Variants of a minibinder against a GIY-YIG domain-containing protein

The target was a GIY-YIG domain-containing protein, with this sequence: MKQAYIYILFNKPNGTLYVGVTSNLIKRIYEHKNKVADGFTKKYGVDKLGYYEIFDDIENAILRDKQLKGGSRAKKLELIINSNPNWRDLYEDLV

Starting binder: SQEELREDLDIFVAGIKRLFGPLKKDEGLGKEEAKRLDRLAIEYFKSAVRYFIERGQPELLEELKEKVRKHLGEKVLEEVLKDFQ

Predicted starting complex, target first:
């Protein structure tokens, strides 16, 4: 069964945040880091992985992405800080 | 703030564009799965429209519409806007 992910990127602690969805987390973060994924993340240098969640299918990940995009900045910060209080780039753990 | 709402617009546009093409292509979906994802993509776009309406942001809403029309065409936009007439 193919897994899916939502993720939150950041550029610096308490900085600019970006929420996204993918079926291939490592590949997608690599694309952001190489500035070939999205104009927003390229423009603001948003390429560090602060938080992610794993789903059994892409549809549930899309619903979660929708929820987070429609939610508050404070909620996204809470998700990062609760599991990643030192603002590590979690990509380093995946590769 | 208006700066945060501008960021939200760009982020929603990126999500909408991804759902209406690249994500489905990457997943290699069968016909029924692709139909379900199409419906989710429409609902996702509707949620973006609702977001800016609820926050009293008619200028950002028009920008959302224009960017989507440019990249995805009028048919997609018309389908989404049916709920808001």
């Amino acid at each position: 069964m193919k897994q899916a992910y939502i993720y939150i990127l950041f550029n610096k602690p308490n900085g600019t945040l970006y929420v996204g969805v993918t079926s291939n987390l490592i590949k997608r973060i690599y694309e952001h880091k190489n500035k070939v994924a999205d104009g927003f993340t390229k423009k603001y240098g948003v390429d560090k992985l602060g938080y992610y969640e794993i789903f059994d299918d892409i549809e549930n990940a899309i619903l979660r992405d929708k929820q987070l995009k429609g939610g508050s900045r404070a909620k996204k910060l809470e998700l990062i800080i609760n599991s990643n209080p030192n603002w590590r780039d979690l990509y380093e753990d995946l590769v | 703030s208006q700066e945060e709402l501008r960021e939200d617009l760009d982020i929603f546009v990126a999500g909408i564009k991804r759902l209406f093409g690249p994500l489905k292509k990457d997943e290699g979906l069968g016909k029924e799965e692709a139909k379900r994802l199409d419906r989710l993509a429409i609902e996702y776009f509707k949620s973006a429209v609702r977001y800016f309406i609820e926050r009293g942001q008619p200028e950002l809403l028009e920008e959302l519409k224009e960017k989507v029309r440019k990249h995805l065409g009028e048919k997609v936009l018309e389908e989404v806007l049916k709920d808001f007439q």

Nothing here was measured: the structures and the effects on binding were all computed.

1. A14D and R18K together made predicted binding weaker than in the starting design, the first reference. In binder helix 1, Ala14 had grazed target Tyr18 and Asp38, while Arg18 had hydrogen-bonded to the backbone of target Val21 and lain against target Arg28 despite their like charges. The mutant could not be placed reliably, so neither edit could be singled out.

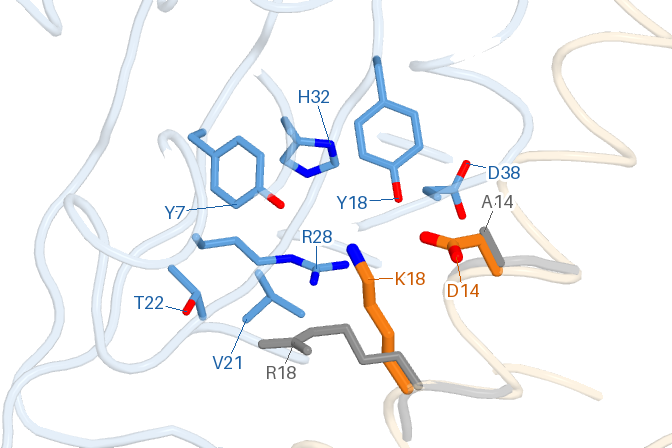
R18K and A14D overlaid on the reference pose near target Tyr18, Val21, Arg28 and Asp38, with old side chains gray, new ones orange and target residues blue. Throughout, dashed lines are the polar contacts of just the one model drawn; the text follows the consensus of the predictions, so the two can differ.

2. Introducing E27S and Y44H decreased the binder's predicted affinity. Its Glu27, in helix 2, had hydrogen-bonded to target Ser23 and touched Ile58. Its Tyr44, in helix 3, had hydrogen-bonded to target Asp65 and Lys69 and rested against Lys66 and Lys69. Both replacements were shorter and may have fallen short of these partners, but no dependable pose emerged to show it.

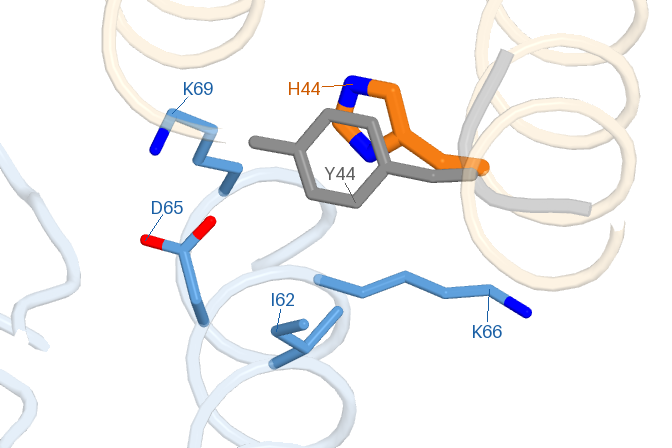
Y44H overlaid on the reference pose, with target Ile62, Asp65, Lys66 and Lys69.

3. For R18Q alone, the prediction was a setback. The mutant's position on the target was uncertain. Glutamine removed the like-charge pairing with target Arg28, yet that did not help, which suggested that the reach of the binder's arginine and its hydrogen bond to the target's Val21 backbone outweighed any repulsion.

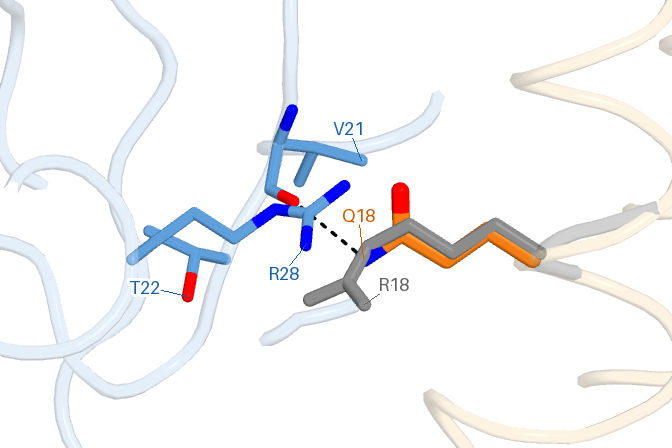
R18Q beside target Val21, Thr22 and Arg28.

4. As a variant of the reference, the L23V and Y44S mutant was predicted to be a weaker binder. Leu23, in binder helix 2, had covered target Ile58 and Ile62. Valine offered less hydrophobic reach, and serine lacked the ring that had carried the binder's Tyr44 hydroxyl to target Asp65 and Lys69. Either loss could have mattered, and the complex was too uncertain to tell.

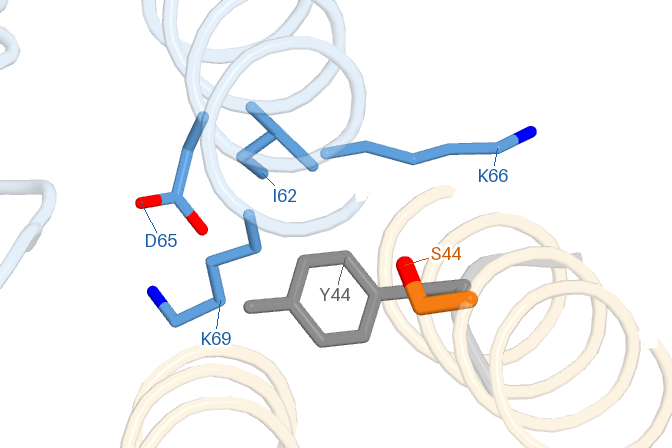
Y44S superposed on the reference pose, with target Ile62, Asp65, Lys66 and Lys69.

5. E27F made predicted binding stronger. The binder gave up the hydrogen bond from Glu27 to target Ser23, but the new ring still lay against Ser23 and Ile58 and also reached target Lys2, Ala4 and Thr22. This patch apparently suited a broad nonpolar surface better than a carboxylate, which is costly to strip of water. The mutant became the reference.

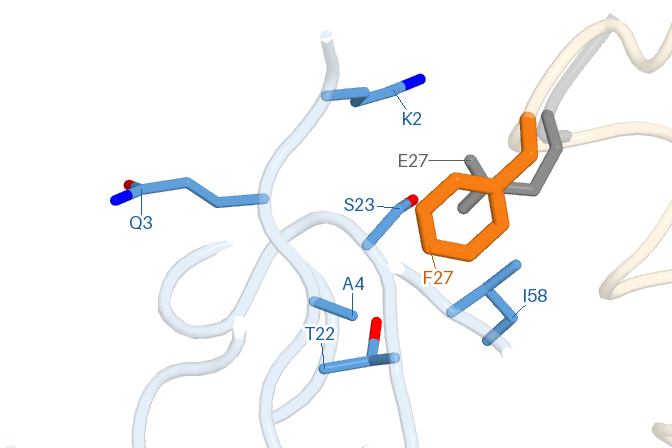
E27F among target Lys2, Ala4, Thr22, Ser23 and Ile58.

6. Introducing F27E and L40V greatly decreased predicted affinity. The first edit removed the ring just added, and the second shortened Leu40 in binder helix 3, which had leaned on target Glu59 and Leu63. No trustworthy pose remained. The previous mutant implicated the reversal at position 27, although the valine may have added to the cost.

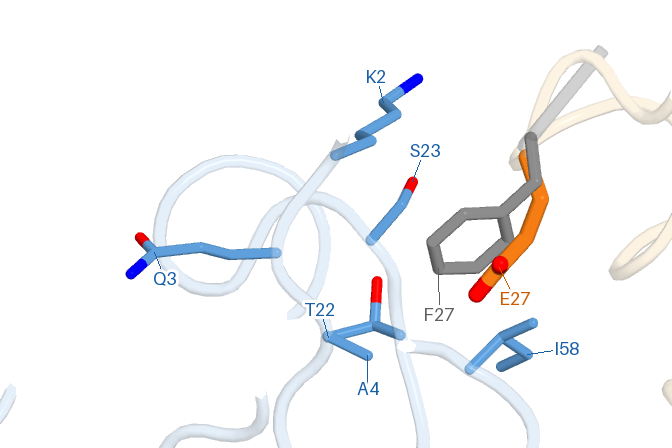
F27E laid onto the reference pose near target Lys2, Ala4, Thr22, Ser23 and Ile58.

7. For D26G, the computed result was a setback. Residue 26, in binder helix 2, kept its backbone hydrogen bond to target Lys2, and binder Leu23 even gained contact with target Thr22. The contacts therefore did not explain the loss. One possibility was that glycine, a poor helix former, loosened this segment.

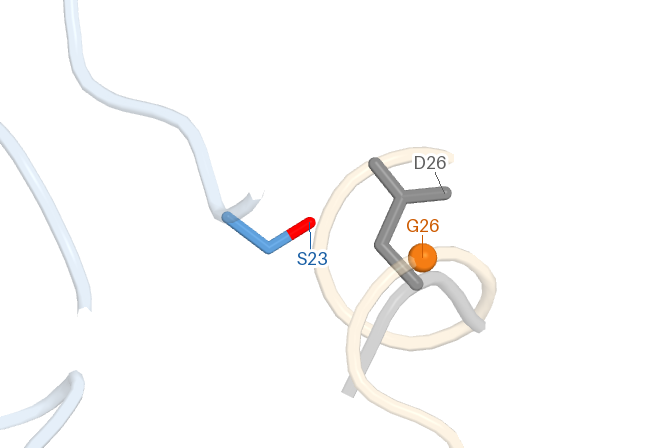
D26G next to target Ser23.

8. The I11V mutant was predicted to bind about as well as the reference. Valine, in binder helix 1, touched target Tyr18, Phe40 and Lys69 just as isoleucine had, so the extra carbon seemed dispensable. Binder Glu7 picked up contacts with target Thr16 and Tyr44, and binder Asp10 a salt bridge to target Lys43, without net benefit. The edit was not kept.

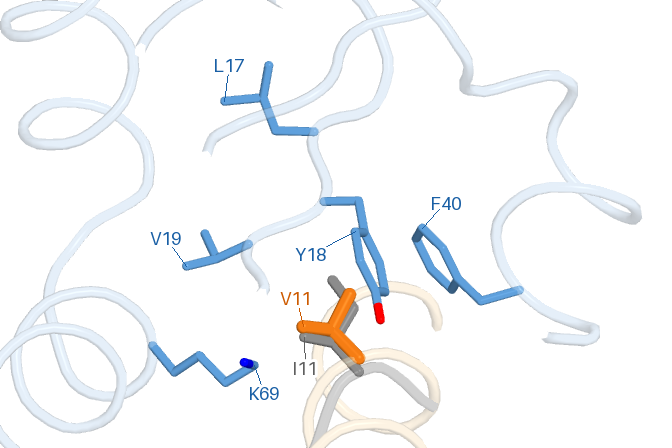
I11V with target Tyr18, Phe40 and Lys69.

9. R18L made predicted binding far weaker. The model no longer settled on a convincing complex. Leucine had no side-chain donor for the backbone of target Val21, and hydrophobic bulk near target Arg28 was apparently no substitute. Together with the glutamine and lysine mutants, this pointed to a preference for arginine's long chain and guanidinium group.

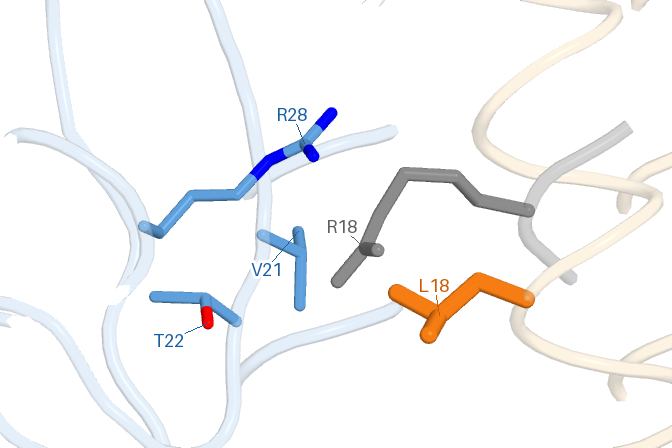
R18L beside target Val21, Thr22 and Arg28.

10. Introducing S47Q into binder helix 3 decreased predicted affinity. Glutamine stayed against target Lys66 and added a hydrogen bond to its backbone, while binder Glu7 and Asp10 gained contacts too. However, binder Ile11 lost target Tyr18, binder Phe12 lost target Lys69, and binder Tyr44 lost its hydrogen bond to target Asp65. Accommodating the longer side chain may have cost more than it brought.

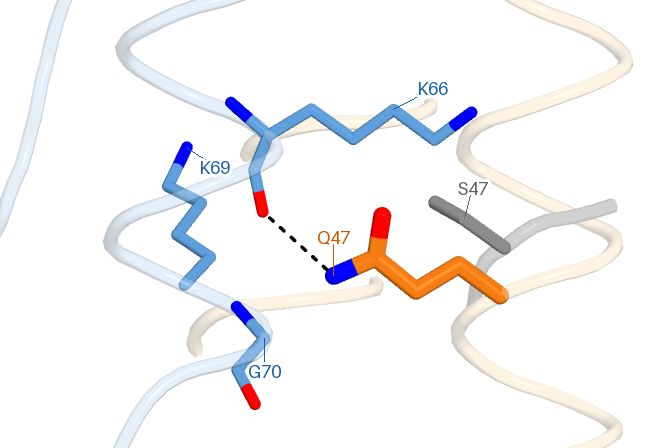
S47Q with target Lys66, Lys69 and Gly70.

11. For E3K with D26E, the prediction was a large improvement. Binder residue 3 had no steady target contact before or after. Binder Glu26 kept the backbone bond to target Lys2 and, being a methylene longer than aspartate, added hydrogen bonds to the side chain and backbone of target Ser23. Binder Asp10 also engaged target Lys43 and, with binder Glu7, target Tyr44. The contacts hinted at Glu26, but the edits were not separated. Both entered the reference.

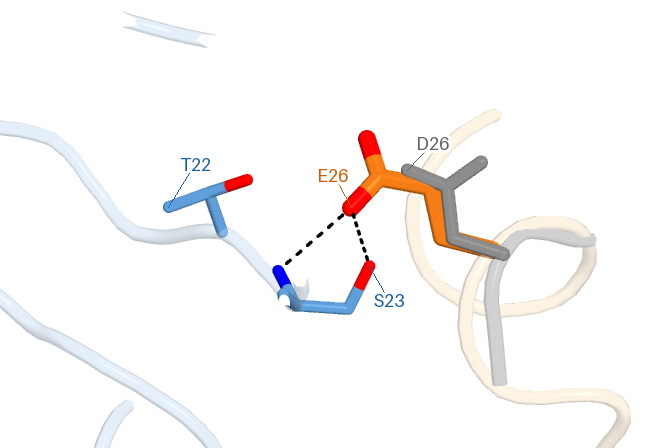
D26E near target Thr22 and Ser23.

12. Against that reference, the L19K and L40F mutant was predicted to be a far weaker binder. Binder Leu19, in helix 1, had sat on target Ile62, and binder Leu40 on target Glu59, Ile62 and Leu63. A charge on this largely hydrophobic patch could have been costly, as could crowding by a ring, but there was no reliable pose to distinguish them.

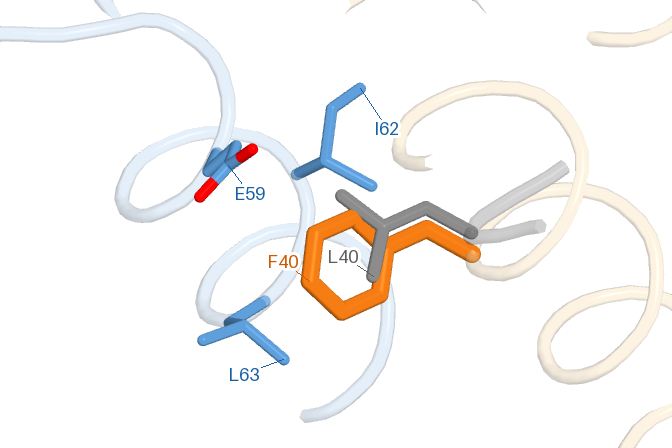
L40F with target Glu59, Ile62 and Leu63.

13. R36Y made modelled binding weaker. Arg36, in binder helix 3, had formed a salt bridge with target Glu59. Tyrosine still lay against that glutamate and hydrogen-bonded to it, but a neutral hydroxyl probably could not replace the charge pairing. Binder Leu40 also lost touch with target Leu63.

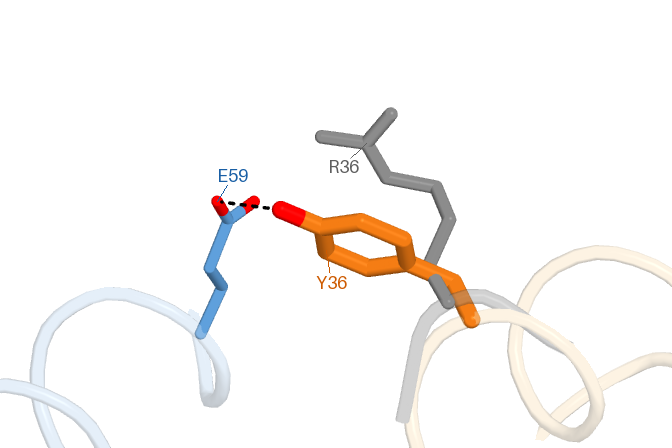
R36Y beside target Glu59.

14. Introducing R6W and F27N sharply decreased predicted affinity, and left the binding mode unresolved. Arg6, in binder helix 1, had only brushed target Tyr44, whereas binder Phe27 had covered the patch around target Ala4, Thr22 and Ile58. Trading that ring for a small amide was a plausible cause, though the tryptophan's part remained unknown.

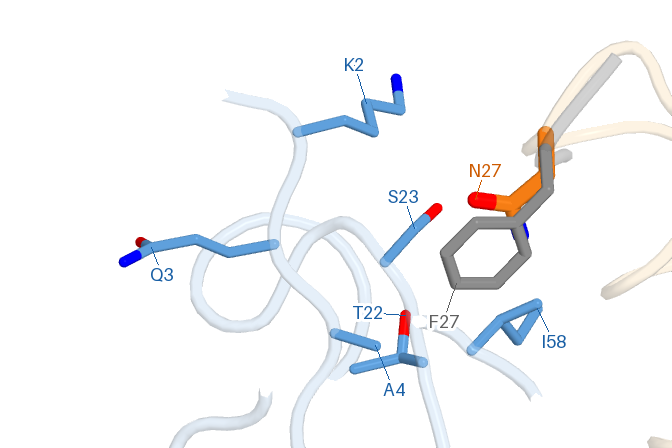
F27N among target Lys2, Ala4, Thr22, Ser23 and Ile58.

15. L40D amounted to a predicted setback. The binder's leucine had packed against target Glu59, Ile62 and Leu63. Aspartate lost that packing and put a negative charge close to Glu59, so repulsion probably compounded the loss of hydrophobic cover. Farther off, binder Glu7 left target Tyr44, and the salt bridge from binder Asp10 to target Lys43 broke.

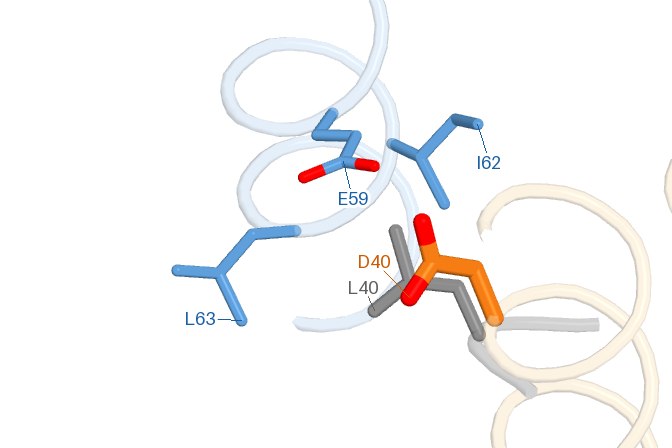
L40D with target Glu59, Ile62 and Leu63.

16. As a variant of the reference, E26I was predicted to be a much weaker binder, and it could not be positioned with confidence. Isoleucine had no polar group to offer target Ser23, and its branched side chain was less suited to a helix. Since binder Lys3 was still present, this supported a role for Glu26 itself.

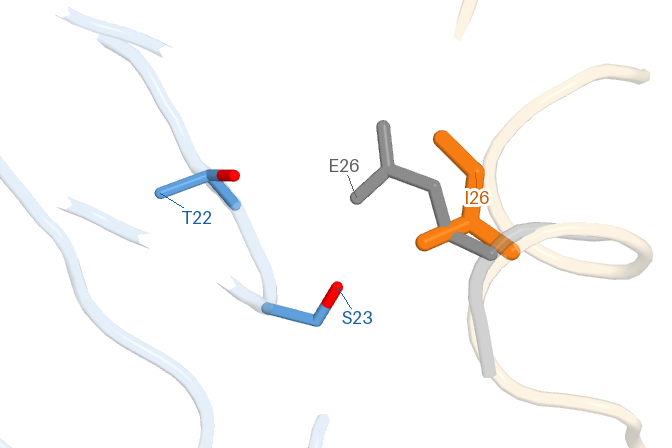
E26I near target Thr22 and Ser23.

17. F12W made predicted binding stronger. Phe12, in binder helix 1, had rested on target Lys69, and the larger indole reached Lys66 as well. The methylene chains of lysines make good packing surfaces for aromatic rings, which may have explained the gain. Binder Leu23 also picked up contact with target Ile62. The edit was carried forward.

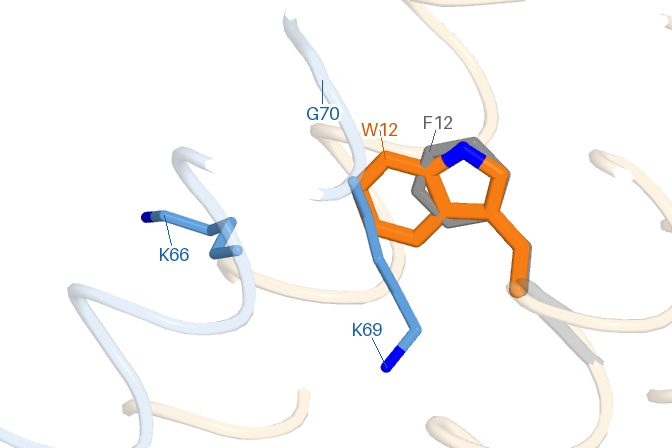
F12W with target Lys66, Lys69 and Gly70.

18. Introducing I11S and L37V increased predicted affinity. Binder Ser11 kept target Phe40 but gave up Tyr18 and Lys69, while Val37, in binder helix 3, touched target Ile58 and Ile62 as leucine had. Binder Glu7, Ala14 and Leu29 gained packing against target Thr16, Tyr18 and Ile58, respectively, although binder Trp12 lost target Lys66. Smaller side chains may have let their neighbors settle closer, but neither edit could be credited alone. Both joined the reference.

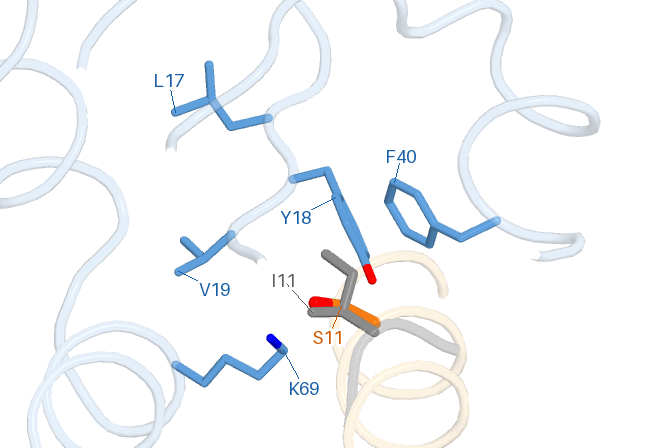
I11S with target Tyr18, Phe40 and Lys69.

19. For E43Q with S47Q, the prediction was a roughly neutral change. In binder helix 3, residue 43 still only skimmed target Lys66, and residue 47 still lay against it. S47Q alone had been unfavorable earlier, and the contacts did not reveal whether E43Q or the intervening edits made the difference. Neither edit was kept.

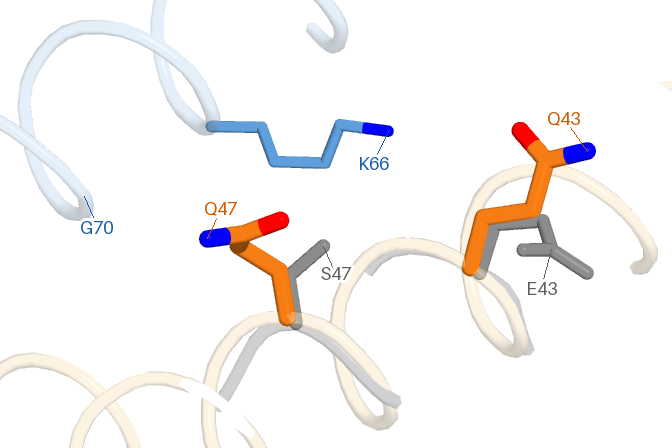
S47Q and E43Q near target Lys66 and Gly70.

The best design was mutant 18, which carried E3K, I11S, F12W, D26E, E27F and L37V. It was predicted to bind far better than the starting design, and its interface was modelled with confidence.

Its sequence: SQKELREDLDSWVAGIKRLFGPLKKEFGLGKEEAKRVDRLAIEYFKSAVRYFIERGQPELLEELKEKVRKHLGEKVLEEVLKDFQ

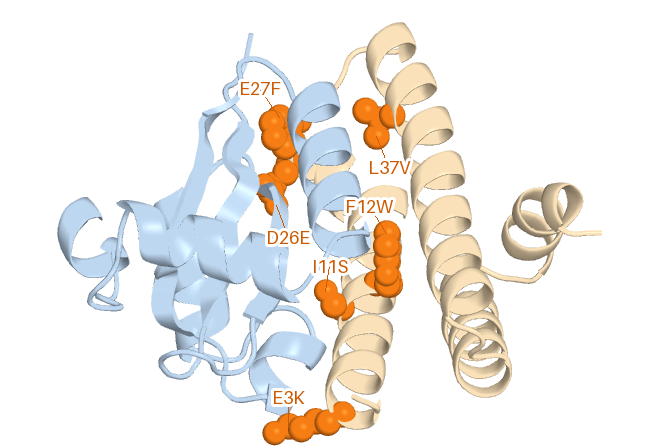
The whole final complex, with the target pale blue, the binder pale orange and the side chains that differ from the start as orange spheres.

The predictions favored a binder that covered the target's Ile58 and Ile62 surface with nonpolar side chains and flanked it with well-placed polar ones. Binder Leu19, Leu23, Leu29, Val37 and Leu40 supplied that cover, although only Leu40 was tested alone. The clearest preferences in helix 2 were an aromatic ring at position 27, spanning target Lys2, Ala4, Thr22, Ser23 and Ile58, and glutamate at 26, hydrogen-bonding to target Thr22 and Ser23. Arginine was preferred at binder position 18, for the backbone of target Val21, and at 36, for target Glu59.

Near target Lys69, tryptophan was favored over phenylalanine at binder position 12. Binder Tyr44 linked target Asp65 and Lys69 and seemed worth keeping, though it was only replaced alongside other edits. Binder position 11 tolerated smaller side chains.

The predictions argued against an acid at binder position 40, glycine or isoleucine at 26, polar replacements for the ring at 27, and each substitute tried for Arg18. They also gave no reason to lengthen binder Ser47, where an added hydrogen bond had come with losses elsewhere in the interface.